Q: What surface of the target does this nanobody cover?

A: A patch of helices, strands and loops on a haloacid dehalogenase-like hydrolase from Rhodospirillales. All structures and binding effects here are computed predictions, not laboratory measurements.

Q: Here is the target: METSPLSDPAPRTRLTPPLLPTLSPDSPVSGPAAAAPPVCGPSGVAFFDFDGTLIHGDSLPMFVGEVIGRRRAALALADAIRSAMHRHVRGRGPGCDFPGSVKAIYLKRTLRGLPVADALAAAERMIPRVRWHQPMLEVLKEHRRQGRRVVVATGALDLYMPALLRGLEVDDLLATGMEVVDGKLTGRLSTANCVRLDKAERVTAWIAGNGPVAATWGYGNHPSDLPMLALMHKGEVIRIRRRSNRR

And the starting binder, numbered sequentially along its chain: EVQLVESGGGLVQPGGSLTLSCAASGFTGFVLRMAWYRQAPGKKRELVAGILGNGTKNYMDSVKGRFTISRDNAKNSVYLQMNSLRAEDTAVYYCAASSSYGRLPDAPYDYWGQGTLVTVSS

Where do they meet?

A: In the binder's CDR1 loop, Thr28 makes a backbone hydrogen bond with target Val180, and Phe30 rests against target Val116, Leu120 and Leu159. In CDR3, Tyr101 lies on target Pro162, Val170, Asp172 and Leu173, while Arg103 touches target Glu169 and Val170, near the like-charged Arg144. This design is our first reference.

Q: Is F30I with R103D likely to harm binding?

A: Yes, likely very harmful. The mutant has no reliable predicted placement, so its contacts cannot be read. Putting a negative charge near target Glu169 may be costly, but neither edit is isolated.

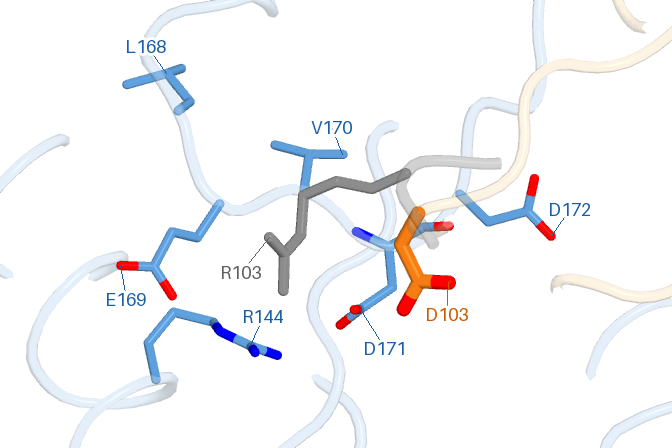
R103D overlaid on the reference pose near target Arg144, Glu169 and Val170, with the old side chain gray, the new one orange and target residues blue. Dashes in these pictures mark polar contacts in a single prediction; the text follows the consensus of the predictions, so the two can differ.

Q: Tighter or looser binding after L104R?

A: Tighter, as predicted. In CDR3, Leu104 has no lasting contact, whereas arginine, in a shifted pose, forms a salt bridge with target Asp172 and leans on target Arg149. The bridge seems to outweigh the nearby like charge. This mutant becomes the reference.

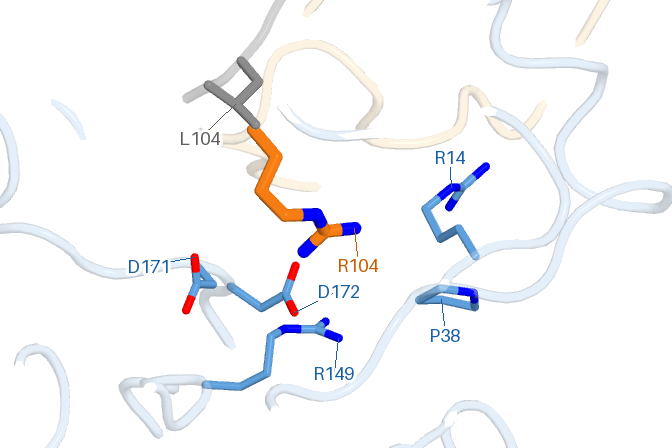
L104R near target Arg149 and Asp172, with the old binder overlaid on the new pose.

Q: Is the Y109F mutant better, worse or a tie?

A: A predicted tie. Neither ring at this CDR3 position holds on to the target, so the hydroxyl appears dispensable. The pose shifts and binder Arg103 meets target Asp171, but the reference stands.

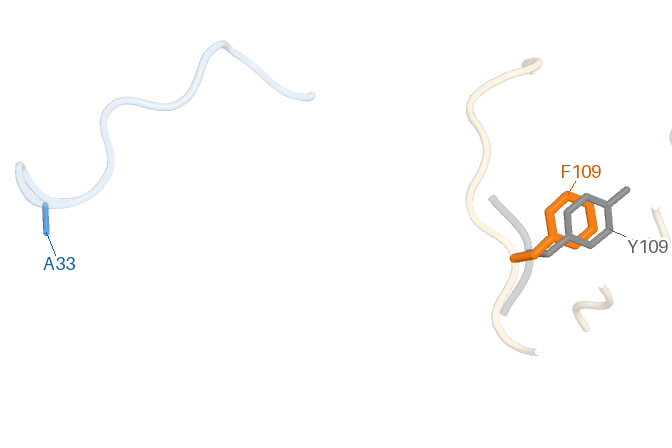
Y109F with target Ala33.

Q: What's the effect of Y101Q with D106E?

A: Negative, and strongly so in the prediction. Binder Tyr101 spans target Pro162, Leu165 and Val170 through Leu173, while Asp106, also in CDR3, has no stable partner. The mutant cannot be placed with confidence. Losing the ring is the likelier cause, though the edits come together.

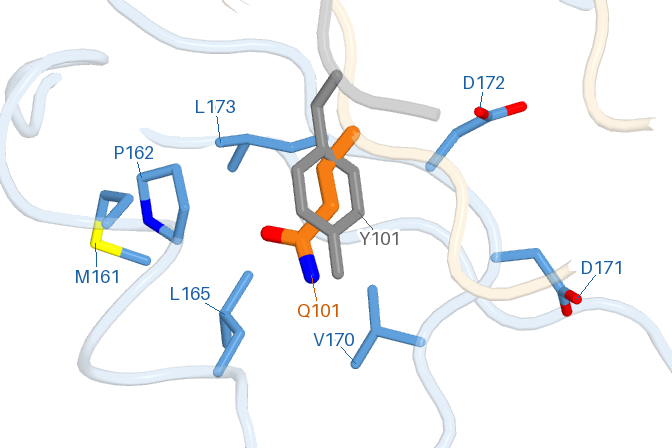
Y101Q among target Pro162, Leu165 and Leu173.

Q: What do F30I and G102S together do to affinity?

A: They raise predicted affinity greatly. Binder Ile30 keeps target Val116 and Leu159, trading Leu120 for Asp158 and Val180. In CDR3, Gly102 only grazes target Asp171, but serine hydrogen-bonds to that residue's backbone and to target Asp172. The pose shifts, and CDR2's Asn54 gains hydrogen bonds with target Pro162 and Arg166.

Neither edit can claim the gain alone, and both enter the reference. Since Ile30 is acceptable here, R103D looks more suspect in the first mutant.

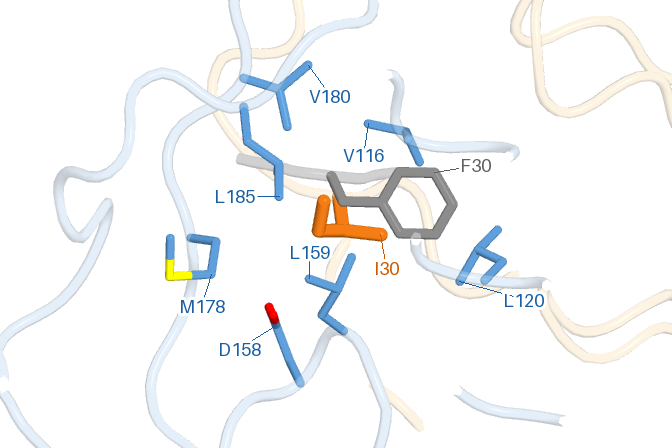
F30I among target Val116, Asp158, Leu159 and Val180.

Q: Does S102H with P108K strengthen binding?

A: No, modelled binding gets weaker. Histidine keeps serine's bond to target Asp172 but loses the one to the Asp171 backbone, and binder Leu32, Asn54 and Arg103 also give up contacts. CDR3 position 108 stays unengaged either way. Histidine may be too bulky, though losing proline could also alter the loop.

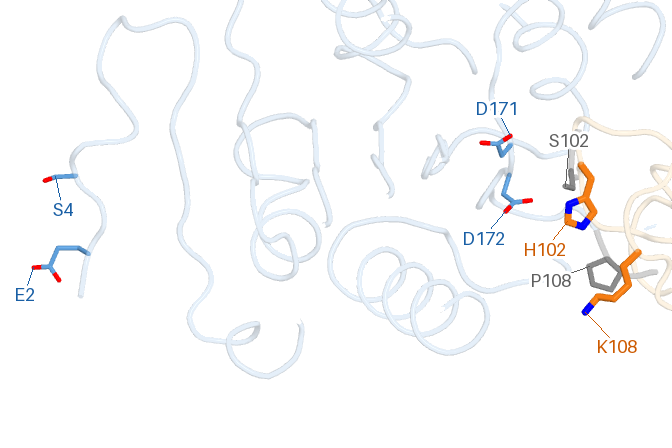
S102H and P108K with target Glu2, Ser4, Asp171 and Asp172.

Q: Is Y101I likely to be harmful?

A: Yes, likely severely. Tyrosine covers target Pro162, Leu165, Asp172 and Leu173, and with isoleucine no dependable pose emerges. This lone edit suggests that hydrophobicity is not enough without tyrosine's reach and flat shape.

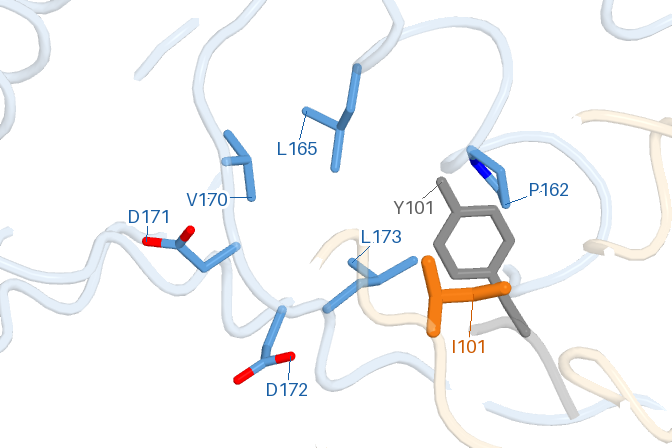
Y101I near target Pro162, Leu165, Asp172 and Leu173.

Q: Tighter or looser after N54D?

A: Neither, really, in the prediction. Aspartate loses asparagine's hydrogen bond to the target Pro162 backbone and adds a salt bridge with target Arg166. The exchange may simply balance out, and the reference keeps Asn54.

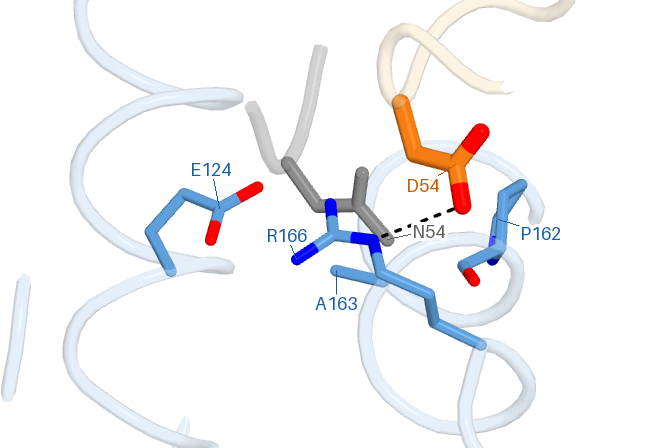
N54D beside target Pro162 and Arg166.

Q: How would you tag Y101W: better, worse or tie?

A: Worse, as computed. Tryptophan touches the same target residues as tyrosine and adds a backbone hydrogen bond with target Leu173. However, binder Asn54 loses target Pro162, and binder Ile30 loses target Asp158. Despite other new contacts, the larger ring may fit at the expense of neighboring loops.

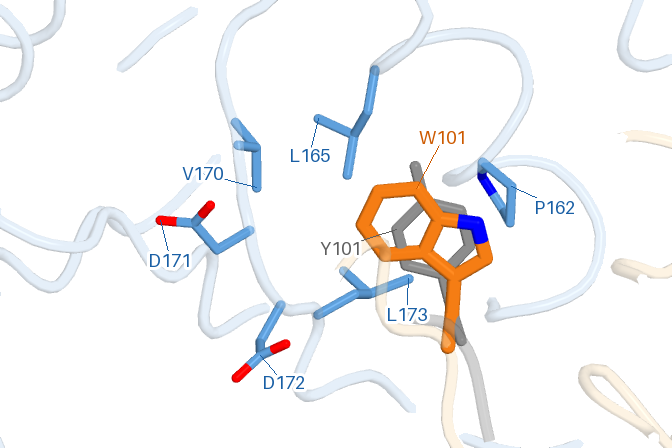
Y101W against target Pro162, Leu165 and Leu173.

Q: What's the effect of R104Y?

A: Negative, by prediction. Tyrosine stays against target Asp171 and hydrogen-bonds to it, but gives up arginine's salt bridge with target Asp172 and hydrogen bond to target Asn210. The pose also shifts. A neutral ring apparently cannot replace the charged group.

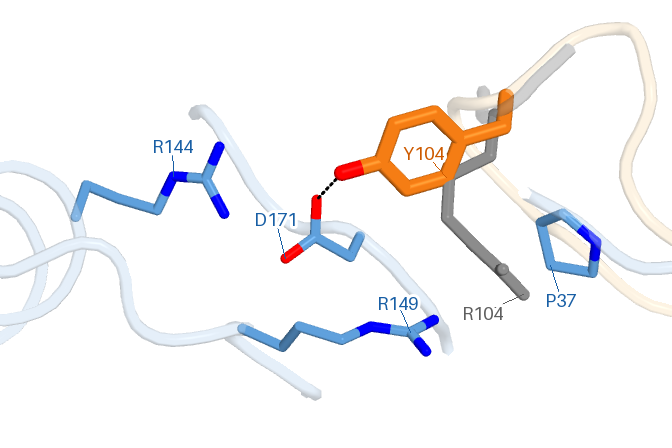
R104Y near target Arg149 and Asp171, with the old binder overlaid on the new pose.

Q: What does R104K with P108H do to affinity?

A: It lowers the expected affinity. Lysine retains the charge yet sustains none of arginine's contacts, and binder position 108 still has no partner. Arginine's longer reach and forked hydrogen-bonding tip probably matter, although P108H may contribute.

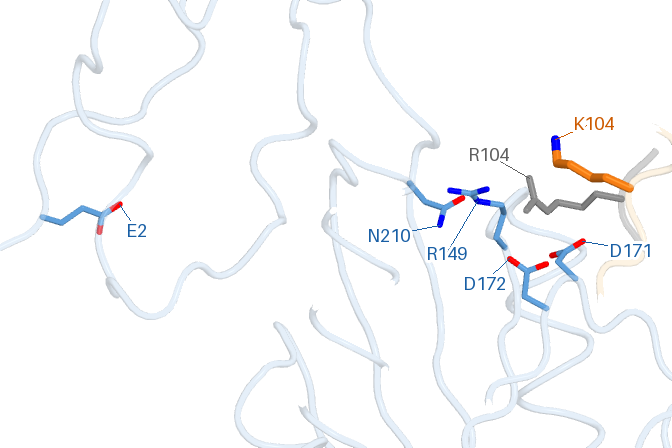
R104K with target Arg149, Asp172 and Asn210.

Q: Does S102M with D106P strengthen binding?

A: No, predicted binding gets far weaker, with no trustworthy pose. Methionine lacks the hydroxyl that serine offers target Asp171 and Asp172, and proline could distort CDR3 even though Asp106 has no steady contact. Either could be responsible.

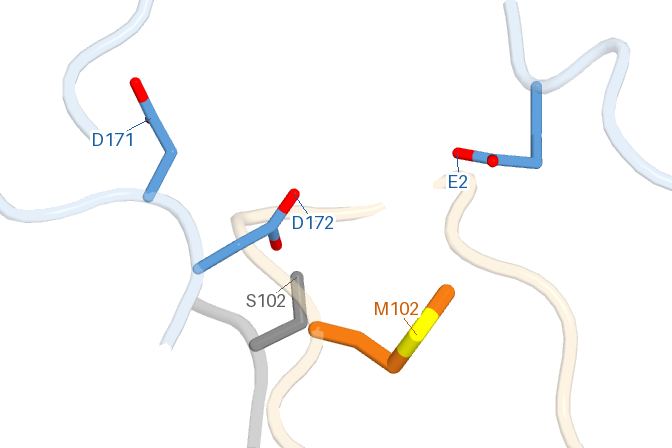
S102M overlaid on the reference pose near target Asp171 and Asp172.

Q: Is T28V with D106L likely to hurt?

A: Yes, likely harmful. Valine keeps threonine's backbone bond with target Val180 and also touches target Ser190. Binder position 106 remains unengaged, while binder Ile30 loses target Asp158. These small changes do not clearly explain the decline.

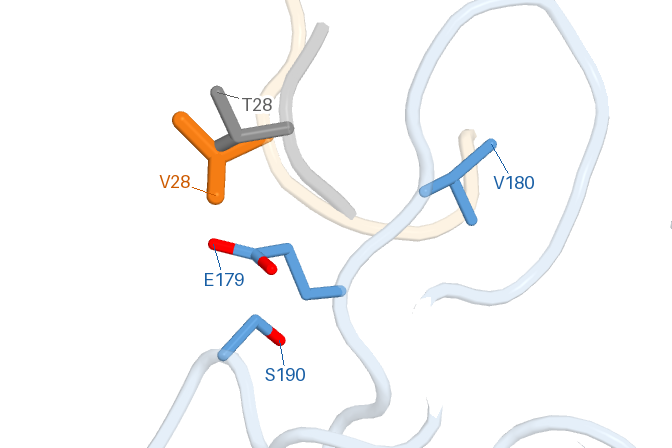
T28V near target Glu179, Val180 and Ser190.

Q: Tighter or looser after G53I?

A: Tighter, as modelled. Gly53 in CDR2 makes no lasting contact, whereas isoleucine settles against target Leu120 and Pro162. It plausibly covers nonpolar surface that glycine leaves bare. The edit joins the reference.

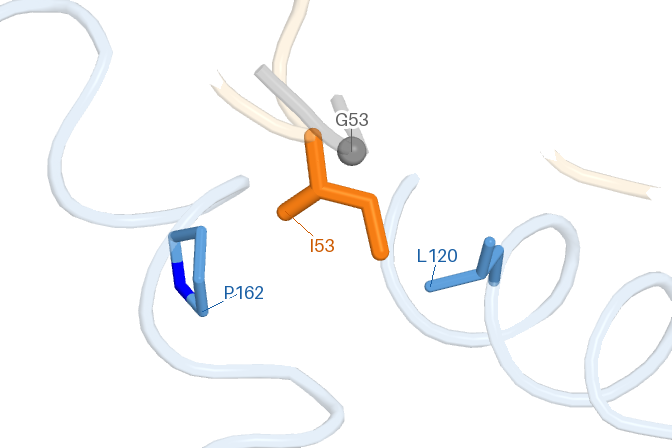
G53I beside target Leu120 and Pro162.

Q: Better, worse or tie for T28L with R103Y?

A: Far worse, by prediction. Leucine preserves the backbone bond with target Val180 and adds contact with target Glu179 and Ser190. Tyrosine keeps the backbone pairing with target Asp171 but loses arginine's hydrogen bond to the target Leu168 backbone. Binder Tyr101 also slips off target Leu165 and Asp172. That points toward R103Y, without clearing T28L.

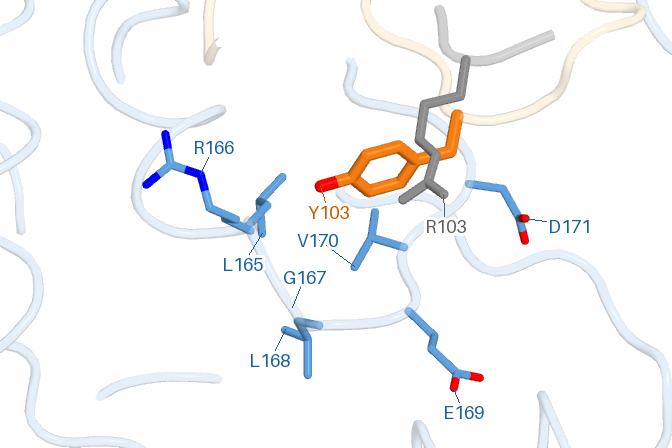
R103Y near target Leu165, Leu168 and Asp171.

Q: Which design comes out best overall?

A: The one carrying F30I, G53I, G102S and L104R. It has a confidently modelled interface and is predicted to bind far better than the start.

Its sequence is: EVQLVESGGGLVQPGGSLTLSCAASGFTGIVLRMAWYRQAPGKKRELVAGILINGTKNYMDSVKGRFTISRDNAKNSVYLQMNSLRAEDTAVYYCAASSSYSRRPDAPYDYWGQGTLVTVSS

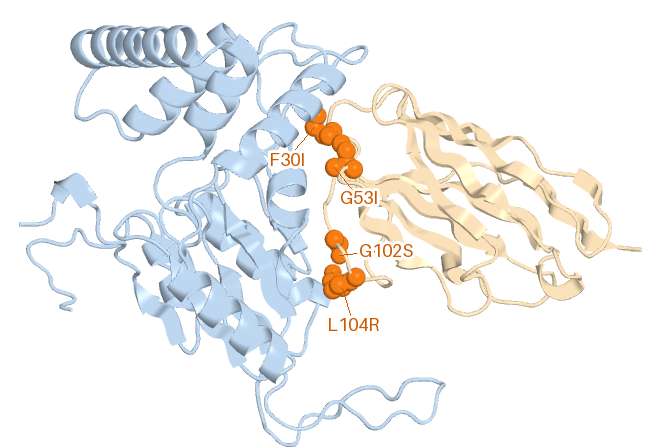
The whole final complex, with the target pale blue, the binder pale orange and side chains that differ from the start as orange spheres.

Q: So what does this target want from a binder?

A: The predictions favor a CDR3 with tyrosine at 101 over target Pro162 and Leu173, a small hydrogen-bonding serine at 102, and arginines at 103 and 104 along the acidic stretch around target Asp171 and Asp172. They also favor isoleucines at binder positions 30 and 53, on the nonpolar surface formed by target Val116, Leu120, Leu159 and Pro162. Binder Thr28 supplies a backbone bond, and position 54 accepts asparagine or aspartate.

They argue against a smaller or larger replacement for binder Tyr101, and against giving up Arg104. Bulk at 102 and replacing Arg103 also look unfavorable, though that evidence comes only from paired edits.